Biochemist: Our target is a DUF370 domain-containing protein from Acidaminococcus: MYLHVGNNYVVRCDEIIGIFDIRNKRTNIYRFFLKPRLGTDQVIDLTGDFPAASCVVTRDKIILSGISSRTLRKR

The starting design is an antibody Fv: VH: QVQLVQSGAEVKKPGASVKVSCKASGYTSTFAGAHWVRQAPGQGLEWMGRIKIDNGDTKYAPRLQDRVTMTRDTSTSTVYMELSSLRSEDTAVYYCARQEIGRNKYYWGQGTTVTVSS VL: DVVMTQSPLSLPVTLGQPASISCKSSQSYVDDEGFTSLHWFQQRPGQSPRRLIYKDETRSSGVPDRFSGSGSGTDFTLKISRVEAEDVGVYYCMQVLGSLYTFGQGTRLEIK

This is the structural model for those sequences.
């Protein structure tokens, strides 16, 4: 089973570790997890310079999506 | 190699409209969206708006939102900006800028000079 | 409305010396949509702009290590550790806030 995360990208649901809201850059998930990894090969940024709403963490990749974490979790 | 190629220079009269195109070559690239930015002679950059490629969603600068329309044609990898009710202060170089998804590369078109004169 | 204020507006620098450009947002407080990211662009004479730094501090591909971005909240800085002749041009910050994008007025870097 696959989750659509925007821009025609899909991830296998069994590879998802978590889906996090990153709209607020003051949160611990943004500051201490995501920010140090930005610009590395671990991060696939589907948003470009558009605002990112969520990150989808898989076993080996972090995917930035413009789709909210709430919406992604209901898919 | 990805290139953004814009349509050619235009001379317009006040009150007319202009439509500028921006086509990406190298079709294997996927873009998050496109921005349109203009630069009047001797002036700085002014953001006009952006369009998302996946759904066509637009956001325009408030100062221009009544006069600007952005569209896309995904089959040709082309985005368009149309500005209506032109005035002399709309004389500028109009740039498109697009970011490639996944590689975080950022491309600018060569610019399109639009001259509005009576 | 958000105003991005750059300083200085004109920056004469001796070759090999450092340069620093400040960009400040008129918004005093950050909400969930405020200060989501800031970008830096360079426009060399007669050329299209190019992106140097995106999302506050991440250097774009092909941009030399002498360029660095820093800052948060309302205050951001672009630094050039050693200015070279090819660095002549106008530098712009651009903030993304609430899905709106705003350029600073630009800083003209010149070799004196």
């Amino acid at each position: 089973m696959y989750l659509h995360v925007g821009n025609n990208y899909v991830v296998r649901c069994d590879e998802i570790i978590g889906i996090f809201d990153i709209r607020n850059k003051r949160t611990n998930i943004y500051r201490f997890f995501l920010k140090p990894r930005l610009g590395t090969d671990q991060v696939i940024d589907l948003t470009g310079d558009f605002p990112a709403a969520s990150c989808v963490v898989t076993r080996d990749k972090i995917i930035l999506s413009g789709i909210s974490s709430r919406t992604l979790r209901k898919r | 190699q990805v290139q953004l190629v814009q349509s050619g220079a235009e001379v317009k009269k006040p009150g007319a409209s202009v439509k500028v195109s921006c086509k990406a070559s190298g079709y294997t690239s996927t873009f998050a969206g496109a921005h349109w930015v203009r630069q009047a002679p001797g002036q700085g950059l002014e953001w006009m708006g952006r369009i998302k490629i996946d759904n066509g969603d637009t956001k325009y600068a408030p100062r221009l939102q009544d006069r600007v329309t952005m569209t896309r044609d995904t089959s040709t990898s082309t985005v368009y900006m149309e500005l209506s009710s032109l005035r002399s202060e709309d004389t500028a170089v109009y740039y498109c800028a697009r970011q490639e998804i996944g590689r975080n590369k950022y491309y600018w078109g060569q610019g399109t000079t639009v001259t509005v004169s009576s | 409305d958000v105003v991005m204020t750059q300083s200085p507006l004109s920056l004469p620098v001796t070759l090999g010396q450092p340069a620093s450009i400040s960009c400040k947002s008129s918004q005093s407080y950050v909400d969930d949509e405020g200060f989501t990211s800031l970008h830096w662009f360079q426009q060399r004479p007669g050329q299209s702009p190019r992106r140097l730094i995106y999302k506050d501090e991440t250097r774009s591909s092909g941009v030399p290590d002498r360029f660095s971005g820093s800052g948060s909240g309302t205050d951001f800085t672009l630094k050039i550790s050693r200015v070279e002749a090819e660095d002549v041009g106008v530098y712009y910050c651009m903030q993304v806030l609430g899905s709106l994008y705003t350029f600073g007025q630009g800083t003209r870097l010149e070799i004196k």

How does it sit on the target?

Structural biologist: It has no reliable placement. Every structure and outcome here reflects a computed view of the interface rather than a measurement. H: and L: mark the binder's heavy and light chains, and unprefixed residues are the target's. Numbering runs sequentially along each chain, without an antibody scheme.

Biochemist: Does the L:Ser37Arg mutant bind more tightly or more loosely than the start?

Structural biologist: More loosely, by prediction, so we keep the start. A small hydroxyl side chain in CDR-L1 becomes long and positive, but neither design docks reliably enough to show why that hurts.

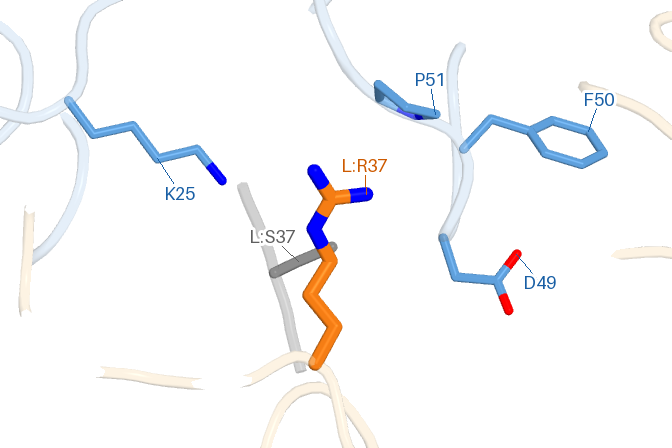
Close-up of L:Ser37Arg, with the old side chain gray, the new one orange, and target Lys25, Asp49, Phe50 and Pro51 blue. Here and below, any dashes link polar atoms that lie close in one sampled model; the description keeps to bonds found in a majority of the models.

Biochemist: How would L:Val30Ser change engagement with the target?

Structural biologist: It leaves predicted engagement about the same, and the start stays. The mutant can be placed, but its new CDR-L1 serine makes no lasting target contact.

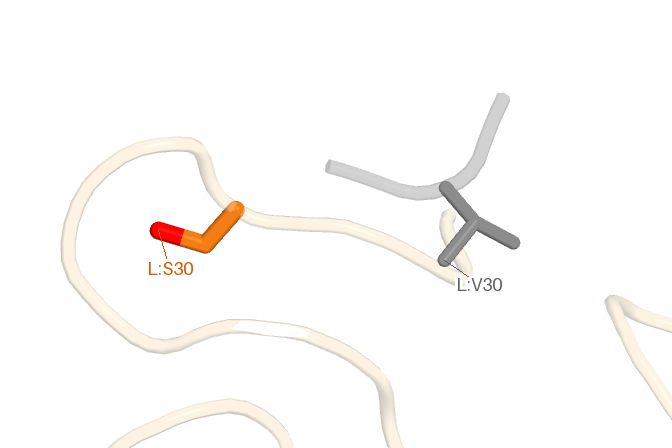
Close-up of L:Val30Ser, with the old binder laid onto the new pose.

Biochemist: Does H:Ala34Met + H:Gln99Leu + L:Leu38Val + L:Tyr101Arg raise, lower or preserve binding?

Structural biologist: It roughly preserves predicted binding and is not adopted. Four loops change without producing a settled pose, so I cannot tell neutral mutations from ones that cancel.

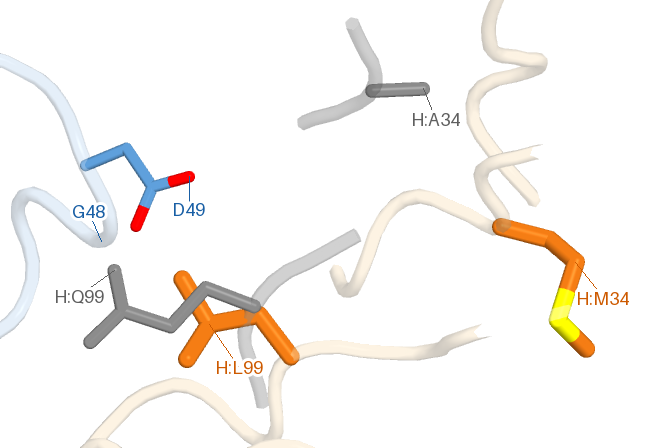
Close-up of H:Gln99Leu and H:Ala34Met with target Gly48 and Asp49.

Biochemist: Sort H:Ala34Phe + H:His35Ser + H:Gln99Arg + L:Tyr101Trp: stronger binder, weaker binder or no change?

Structural biologist: A weaker binder, as modelled, so the start stands. Three side chains grow, in CDR-H1, CDR-H3 and CDR-L3. Crowding is conceivable, but there are no dependable contacts to judge by.

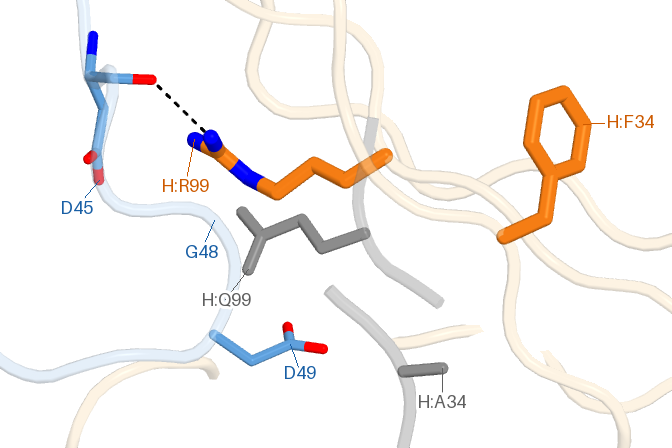
Close-up of H:Gln99Arg and H:Ala34Phe with target Asp45, Gly48 and Asp49.

Biochemist: True or false: the H:Gly33Ile mutant and the start bind about equally?

Structural biologist: False; it is predicted to bind far better and becomes the best design so far. The binder now settles against the target's Asp45 strand and the following loop, through Pro51. The isoleucine itself holds no steady contact, so I infer an indirect effect: replacing flexible glycine may steady CDR-H1.

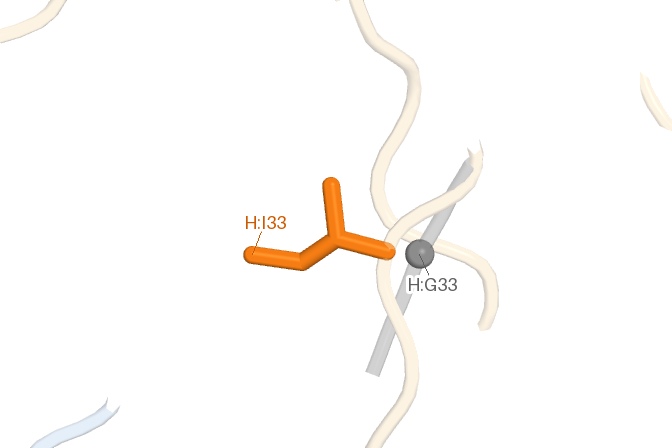
Close-up of H:Gly33Ile, with the old binder laid onto the new pose.

Biochemist: On that background, is H:Gly102Ala + L:Phe35Arg + L:Ser37Asp + L:Arg59Ser tighter or looser?

Structural biologist: Far looser in the prediction, and we drop it. Beforehand, H:Gly102 hydrogen-bonds backbone to backbone with Asp45, L:Phe35 rests against Asp49, Phe50 and Pro51, L:Ser37 bonds to the Asp49 backbone, and L:Arg59 grazes Gly39. Afterward no pose is reliable. An aspartate beside Asp49 could be repelled, though any of the four may contribute.

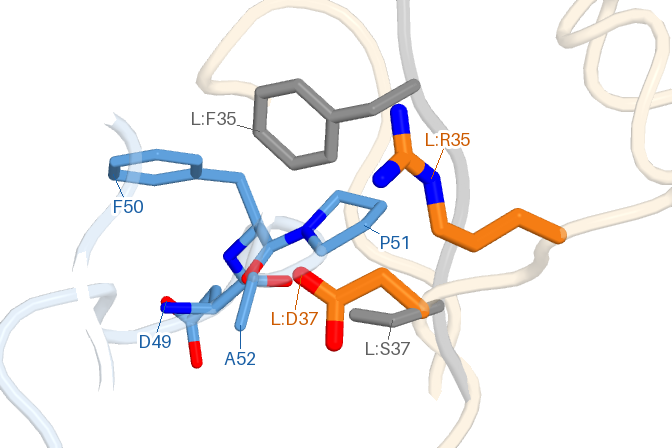
Close-up of L:Phe35Arg and L:Ser37Asp laid onto the earlier pose, with target Asp49, Phe50, Pro51 and Ala52.

Biochemist: What would H:Gly102Ile + H:Asn104Tyr + L:His39Asn + L:Lys55Gly do to engagement?

Structural biologist: It greatly weakens predicted engagement and is set aside. In the best design so far, H:Gly102 and H:Asn104 hydrogen-bond to Asp45, and L:His39 to Asp49. L:Lys55 in CDR-L2 forms a salt bridge with Asp45 and bonds to Thr47 and the backbones of Gly48 and Phe50. Glycine has no side chain for that work, and dismantling this polar network plausibly explains why the mutant has no settled pose.

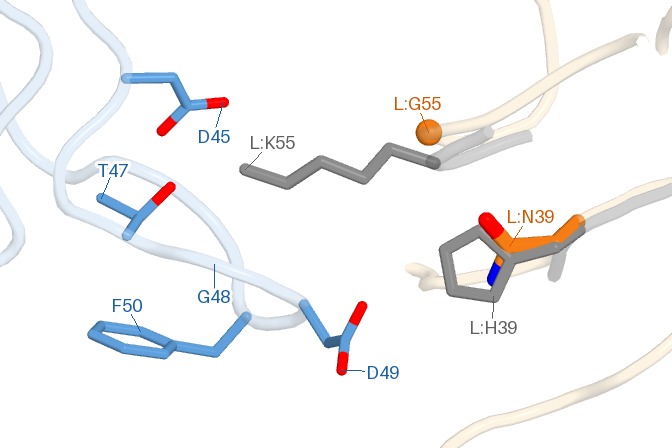
Close-up of L:Lys55Gly and L:His39Asn laid onto the earlier pose, with target Asp45, Thr47, Gly48, Asp49 and Phe50.

Biochemist: Does H:Ile101Phe + H:Gly102Asn + H:Lys105Thr + L:Phe35Leu raise, lower or preserve binding?

Structural biologist: It lowers computed binding, so we pass over it. The pose shifts: H:Phe101 keeps isoleucine's contact with Gly48, loses Leu46, and takes over the Asp45 backbone bond, while H:Asn102 only skims the strand. H:Thr105 loses a faint Asp41 contact, and L:Leu35 meets Arg23 and Pro51, leaving Asp49 and Phe50. H:Arg103 gains a salt bridge to Asp41, but L:His39 loses its Asp49 bond. The new contacts apparently fail to repay the old.

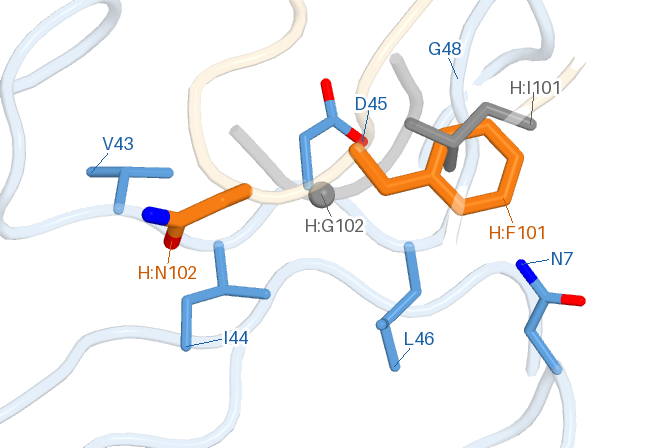
Close-up of H:Ile101Phe and H:Gly102Asn with target Val43, Ile44, Asp45, Leu46 and Gly48.

Biochemist: Which bin takes H:Gly102Pro + H:Asn104Ser + L:Thr58Ser + L:Arg59Glu: stronger, weaker or unchanged?

Structural biologist: Much weaker, as predicted, with no dependable pose, so it goes no further. Both heavy-chain positions previously bond to Asp45, while L:Thr58 leans on Leu38 and L:Arg59 brushes Gly39. Proline restricts the backbone and lacks an amide hydrogen, so it may spoil the strand pairing, but its effect is not isolated.

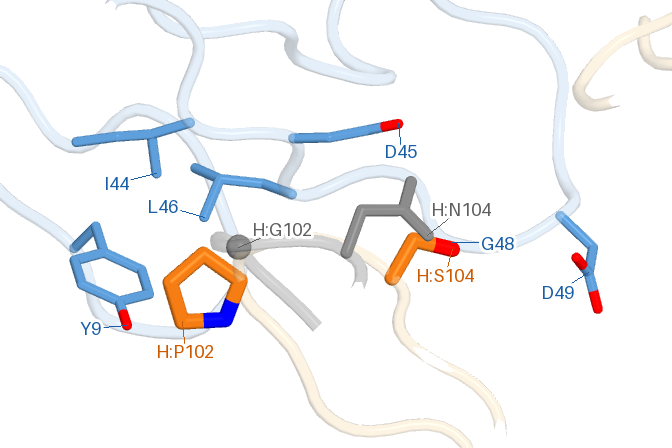
Close-up of H:Gly102Pro and H:Asn104Ser with target Ile44, Asp45, Leu46, Gly48 and Asp49.

Biochemist: Suppose I claim that L:Phe35Trp + L:Thr58Pro + L:Arg59Gly + L:Val96Leu binds about as well as the best design so far.

Structural biologist: False; it is expected to bind far worse, and we discard it. Its placement becomes uncertain. L:Phe35 and L:Val96 both lie against Asp49, where larger replacements might crowd the loop. Proline and glycine could also reshape CDR-L2 beside Leu38 and Gly39.

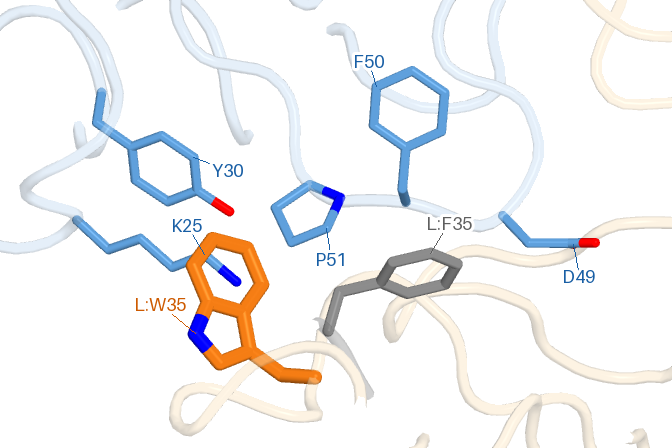
Close-up of L:Phe35Trp laid onto the earlier pose, with target Lys25, Tyr30, Asp49, Phe50 and Pro51.

Biochemist: Does H:Ile33Glu + L:Asp31Tyr + L:Phe35Arg + L:Gly98Pro bind more tightly or more loosely?

Structural biologist: More tightly, by prediction, and all four mutations carry forward. Where L:Asp31 makes no steady contact, tyrosine lies against Phe50 and Pro51, rings that suit an aromatic partner. L:Arg35 gives up Asp49 and Phe50, keeps Pro51, reaches Arg23, and hydrogen-bonds to the Pro51 and Ala52 backbones. L:Pro98 just reaches Phe50. H:Glu33 puts a like charge near Asp49, so the set may gain despite it.

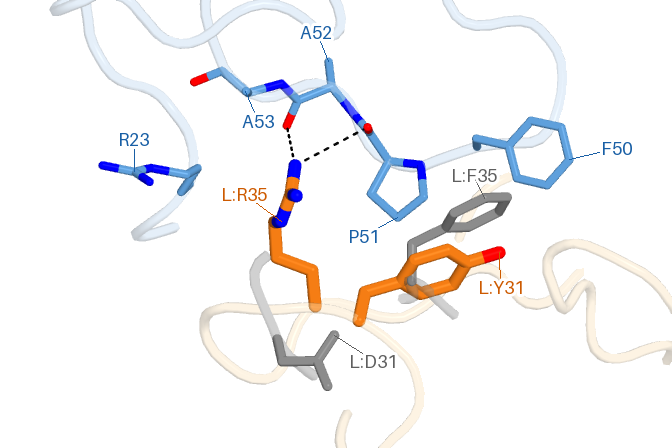
Close-up of L:Phe35Arg and L:Asp31Tyr, the old binder laid onto the new pose, with target Arg23, Phe50, Pro51 and Ala52.

Biochemist: How does H:Gln99Arg + L:Tyr31Ile affect engagement from there?

Structural biologist: It sharply weakens modelled engagement and is not kept. Glutamine only grazes Gly48 and Asp49, whereas arginine presses against the first and forms a salt bridge with the second. But L:Ile31 loses tyrosine's hold on Phe50 and Pro51, and L:Glu33 stops packing against Arg23. Those losses may outweigh the bridge, or arginine may itself fit poorly.

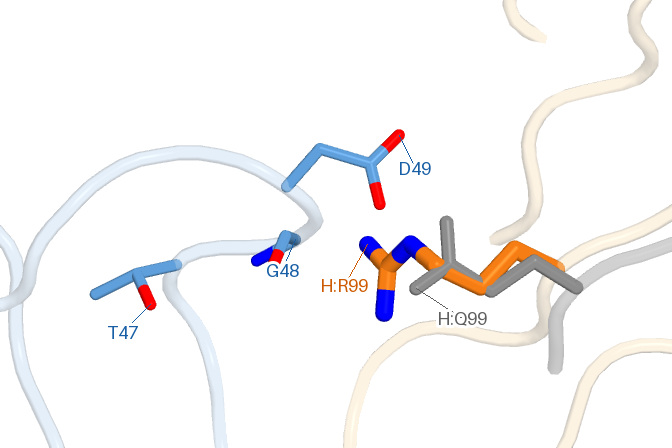
Close-up of H:Gln99Arg with target Thr47, Gly48 and Asp49.

Biochemist: Is binding raised, lowered or preserved by H:Ile101Gly?

Structural biologist: About preserved, in the prediction, so isoleucine stays. Its contact with Leu46 disappears, as does the packing of L:Glu57 against Tyr30, but H:Phe31 now meets Leu46. That replacement may be why this CDR-H3 side chain seems dispensable.

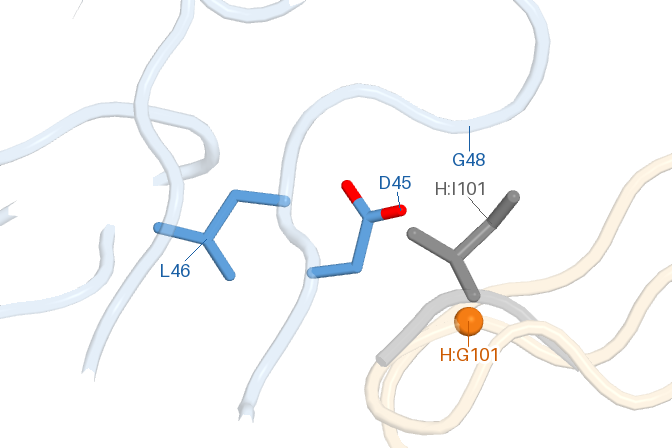
Close-up of H:Ile101Gly with target Asp45, Leu46 and Gly48.

Biochemist: Is H:Asn104Thr + L:Arg35Lys + L:Ser37Asp + L:Thr58Tyr a stronger binder, a weaker one or no different?

Structural biologist: A far weaker predicted binder, with no reliable placement, so we leave it. H:Asn104 only brushes the target in the best design so far, but L:Arg35 and L:Ser37 bond to the backbone of the Asp49 to Ala52 stretch, and L:Thr58 touches Leu38. Lysine may not reproduce arginine's bonds, tyrosine may be too large, and aspartate near Asp49 is again suspect.

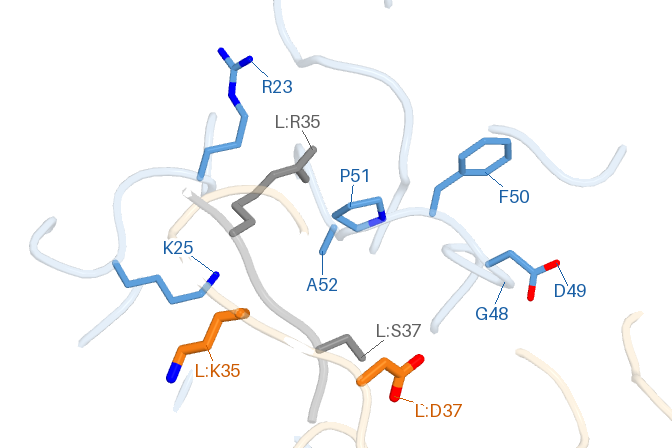
Close-up of L:Arg35Lys and L:Ser37Asp with target Arg23, Asp49, Phe50, Pro51 and Ala52.

Biochemist: True or false: H:Gly102Arg + L:Tyr31Val roughly matches the best design so far?

Structural biologist: False; computed binding is worse, and neither mutation stays. H:Arg102 exchanges glycine's Asp45 bond for bonds to the Asn7 and Asn8 backbones and contact with Tyr9. L:Val31 lets go of Phe50 and Pro51, and neighboring CDR-L1 residues lose packing against Arg23 and Pro51. Like isoleucine, valine seems a poor substitute for the ring, though neither appears alone.

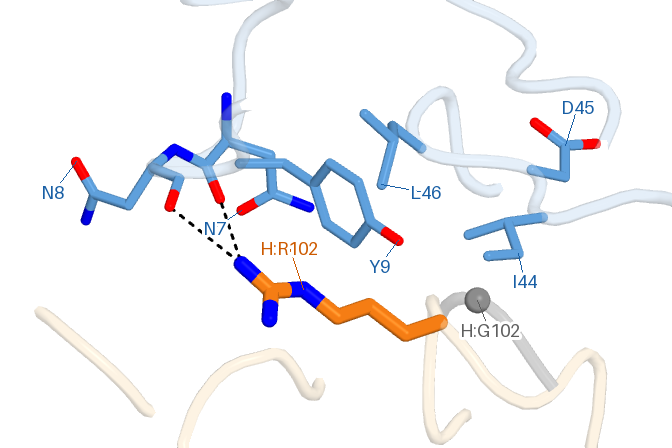
Close-up of H:Gly102Arg with target Asn7, Asn8, Tyr9 and Asp45.

Biochemist: Would H:Phe31Asn + H:Gln99Val + L:Thr58Val + L:Val96Trp hold the target more tightly or more loosely?

Structural biologist: Far more loosely, as modelled, so it is dropped. H:Asn31 still grazes Asn7, L:Val58 still meets Leu38, and H:Val99 loses only faint contacts. L:Trp96 adds Pro51 to valine's partners, Asp49 and Phe50, yet L:Tyr31 loses Pro51 and L:His39 its Asp49 bond. I suspect the bulky indole displaces its neighbors.

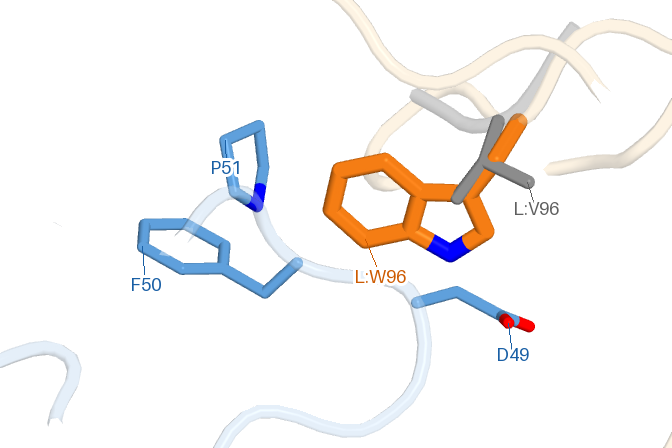
Close-up of L:Val96Trp with target Asp49, Phe50 and Pro51.

Biochemist: How would H:Gln99Leu + L:Arg35Leu change engagement?

Structural biologist: It strengthens predicted engagement and becomes the best design so far. H:Leu99 sits against Gly48, which glutamine only skims. L:Leu35 forfeits arginine's backbone bonds but keeps Arg23 and Pro51, without placing a positive charge beside Arg23. H:Asn104 regains its Asp45 bond and H:Phe31 takes over Leu46 from H:Ile101, while L:Glu57 loses its Lys25 salt bridge and Tyr30 packing. Closer packing and less repulsion may explain the gain. Each leucine also occurs in an earlier mutant that brings no improvement, so context probably matters.

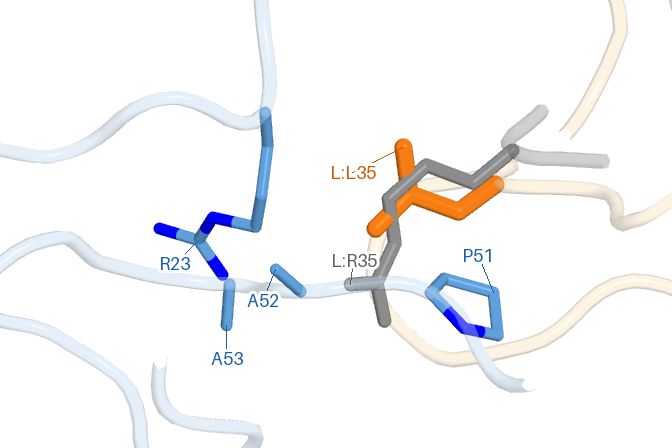
Close-up of L:Arg35Leu with target Arg23, Pro51, Ala52 and Ala53.

Biochemist: Does H:Tyr106Gln + L:Ser37Asp raise, lower or preserve binding?

Structural biologist: It lowers predicted binding greatly and is rejected. H:Tyr106 both touches and hydrogen-bonds to Asp49; glutamine does neither. L:Asp37 loses serine's bond to the Asp49 backbone and merely brushes the loop. The pose shifts, and H:Arg50 and H:Lys59 form salt bridges to Asp49, but H:Phe31 and H:Leu99 lose their packing. Charge pairing apparently cannot replace the original fit.

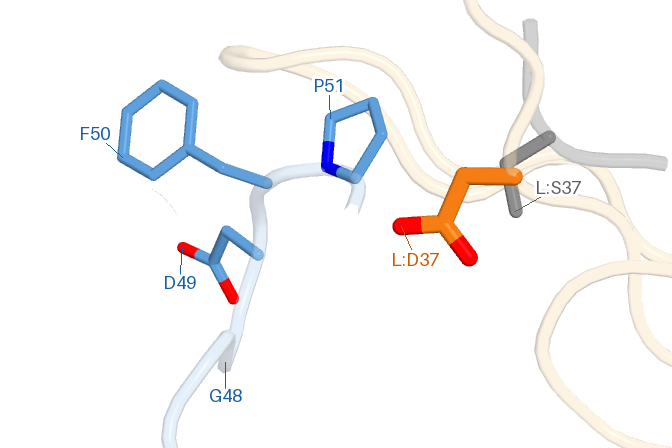
Close-up of L:Ser37Asp with target Gly48, Asp49, Phe50 and Pro51.

Biochemist: Which design comes out best overall?

Structural biologist: The start with H:Gly33Glu + H:Gln99Leu + L:Asp31Tyr + L:Phe35Leu + L:Gly98Pro, predicted to bind far better than the original: VH: QVQLVQSGAEVKKPGASVKVSCKASGYTSTFAEAHWVRQAPGQGLEWMGRIKIDNGDTKYAPRLQDRVTMTRDTSTSTVYMELSSLRSEDTAVYYCARLEIGRNKYYWGQGTTVTVSS VL: DVVMTQSPLSLPVTLGQPASISCKSSQSYVYDEGLTSLHWFQQRPGQSPRRLIYKDETRSSGVPDRFSGSGSGTDFTLKISRVEAEDVGVYYCMQVLPSLYTFGQGTRLEIK

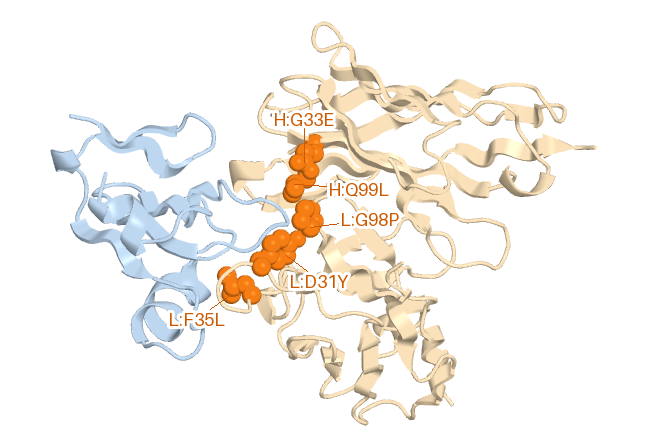
The whole final complex, with the target pale blue, the binder pale orange, and side chains that differ from the start as orange spheres.

Biochemist: What does this target want from a binder?

Structural biologist: The predictions favor a polar grip on Asp45 through Asp49, flanked by nonpolar packing. Asp49 takes hydrogen bonds from L:His39, L:Tyr101 and H:Tyr106, and from small, neutral L:Ser37 at its backbone. Asp45 pairs with positive L:Lys55, the amide-bearing H:Asn104 and the backbone of H:Gly102.

Around that core, they favor aromatic L:Tyr31 against Phe50 and Pro51, and moderately sized aliphatic side chains: L:Leu35 by Arg23 and Pro51, H:Leu99 by Gly48, and L:Val96 by Asp49 and Phe50. Heavy-chain position 33 seems to want a side chain in place of glycine, though only isoleucine shows that alone.

They disfavor mutants that put a charge at light-chain position 37, enlarge L:Val96, replace H:Gly102, or remove L:Tyr31, L:Lys55 or H:Tyr106. Most of those mutations come in groups, so their individual costs remain inferences.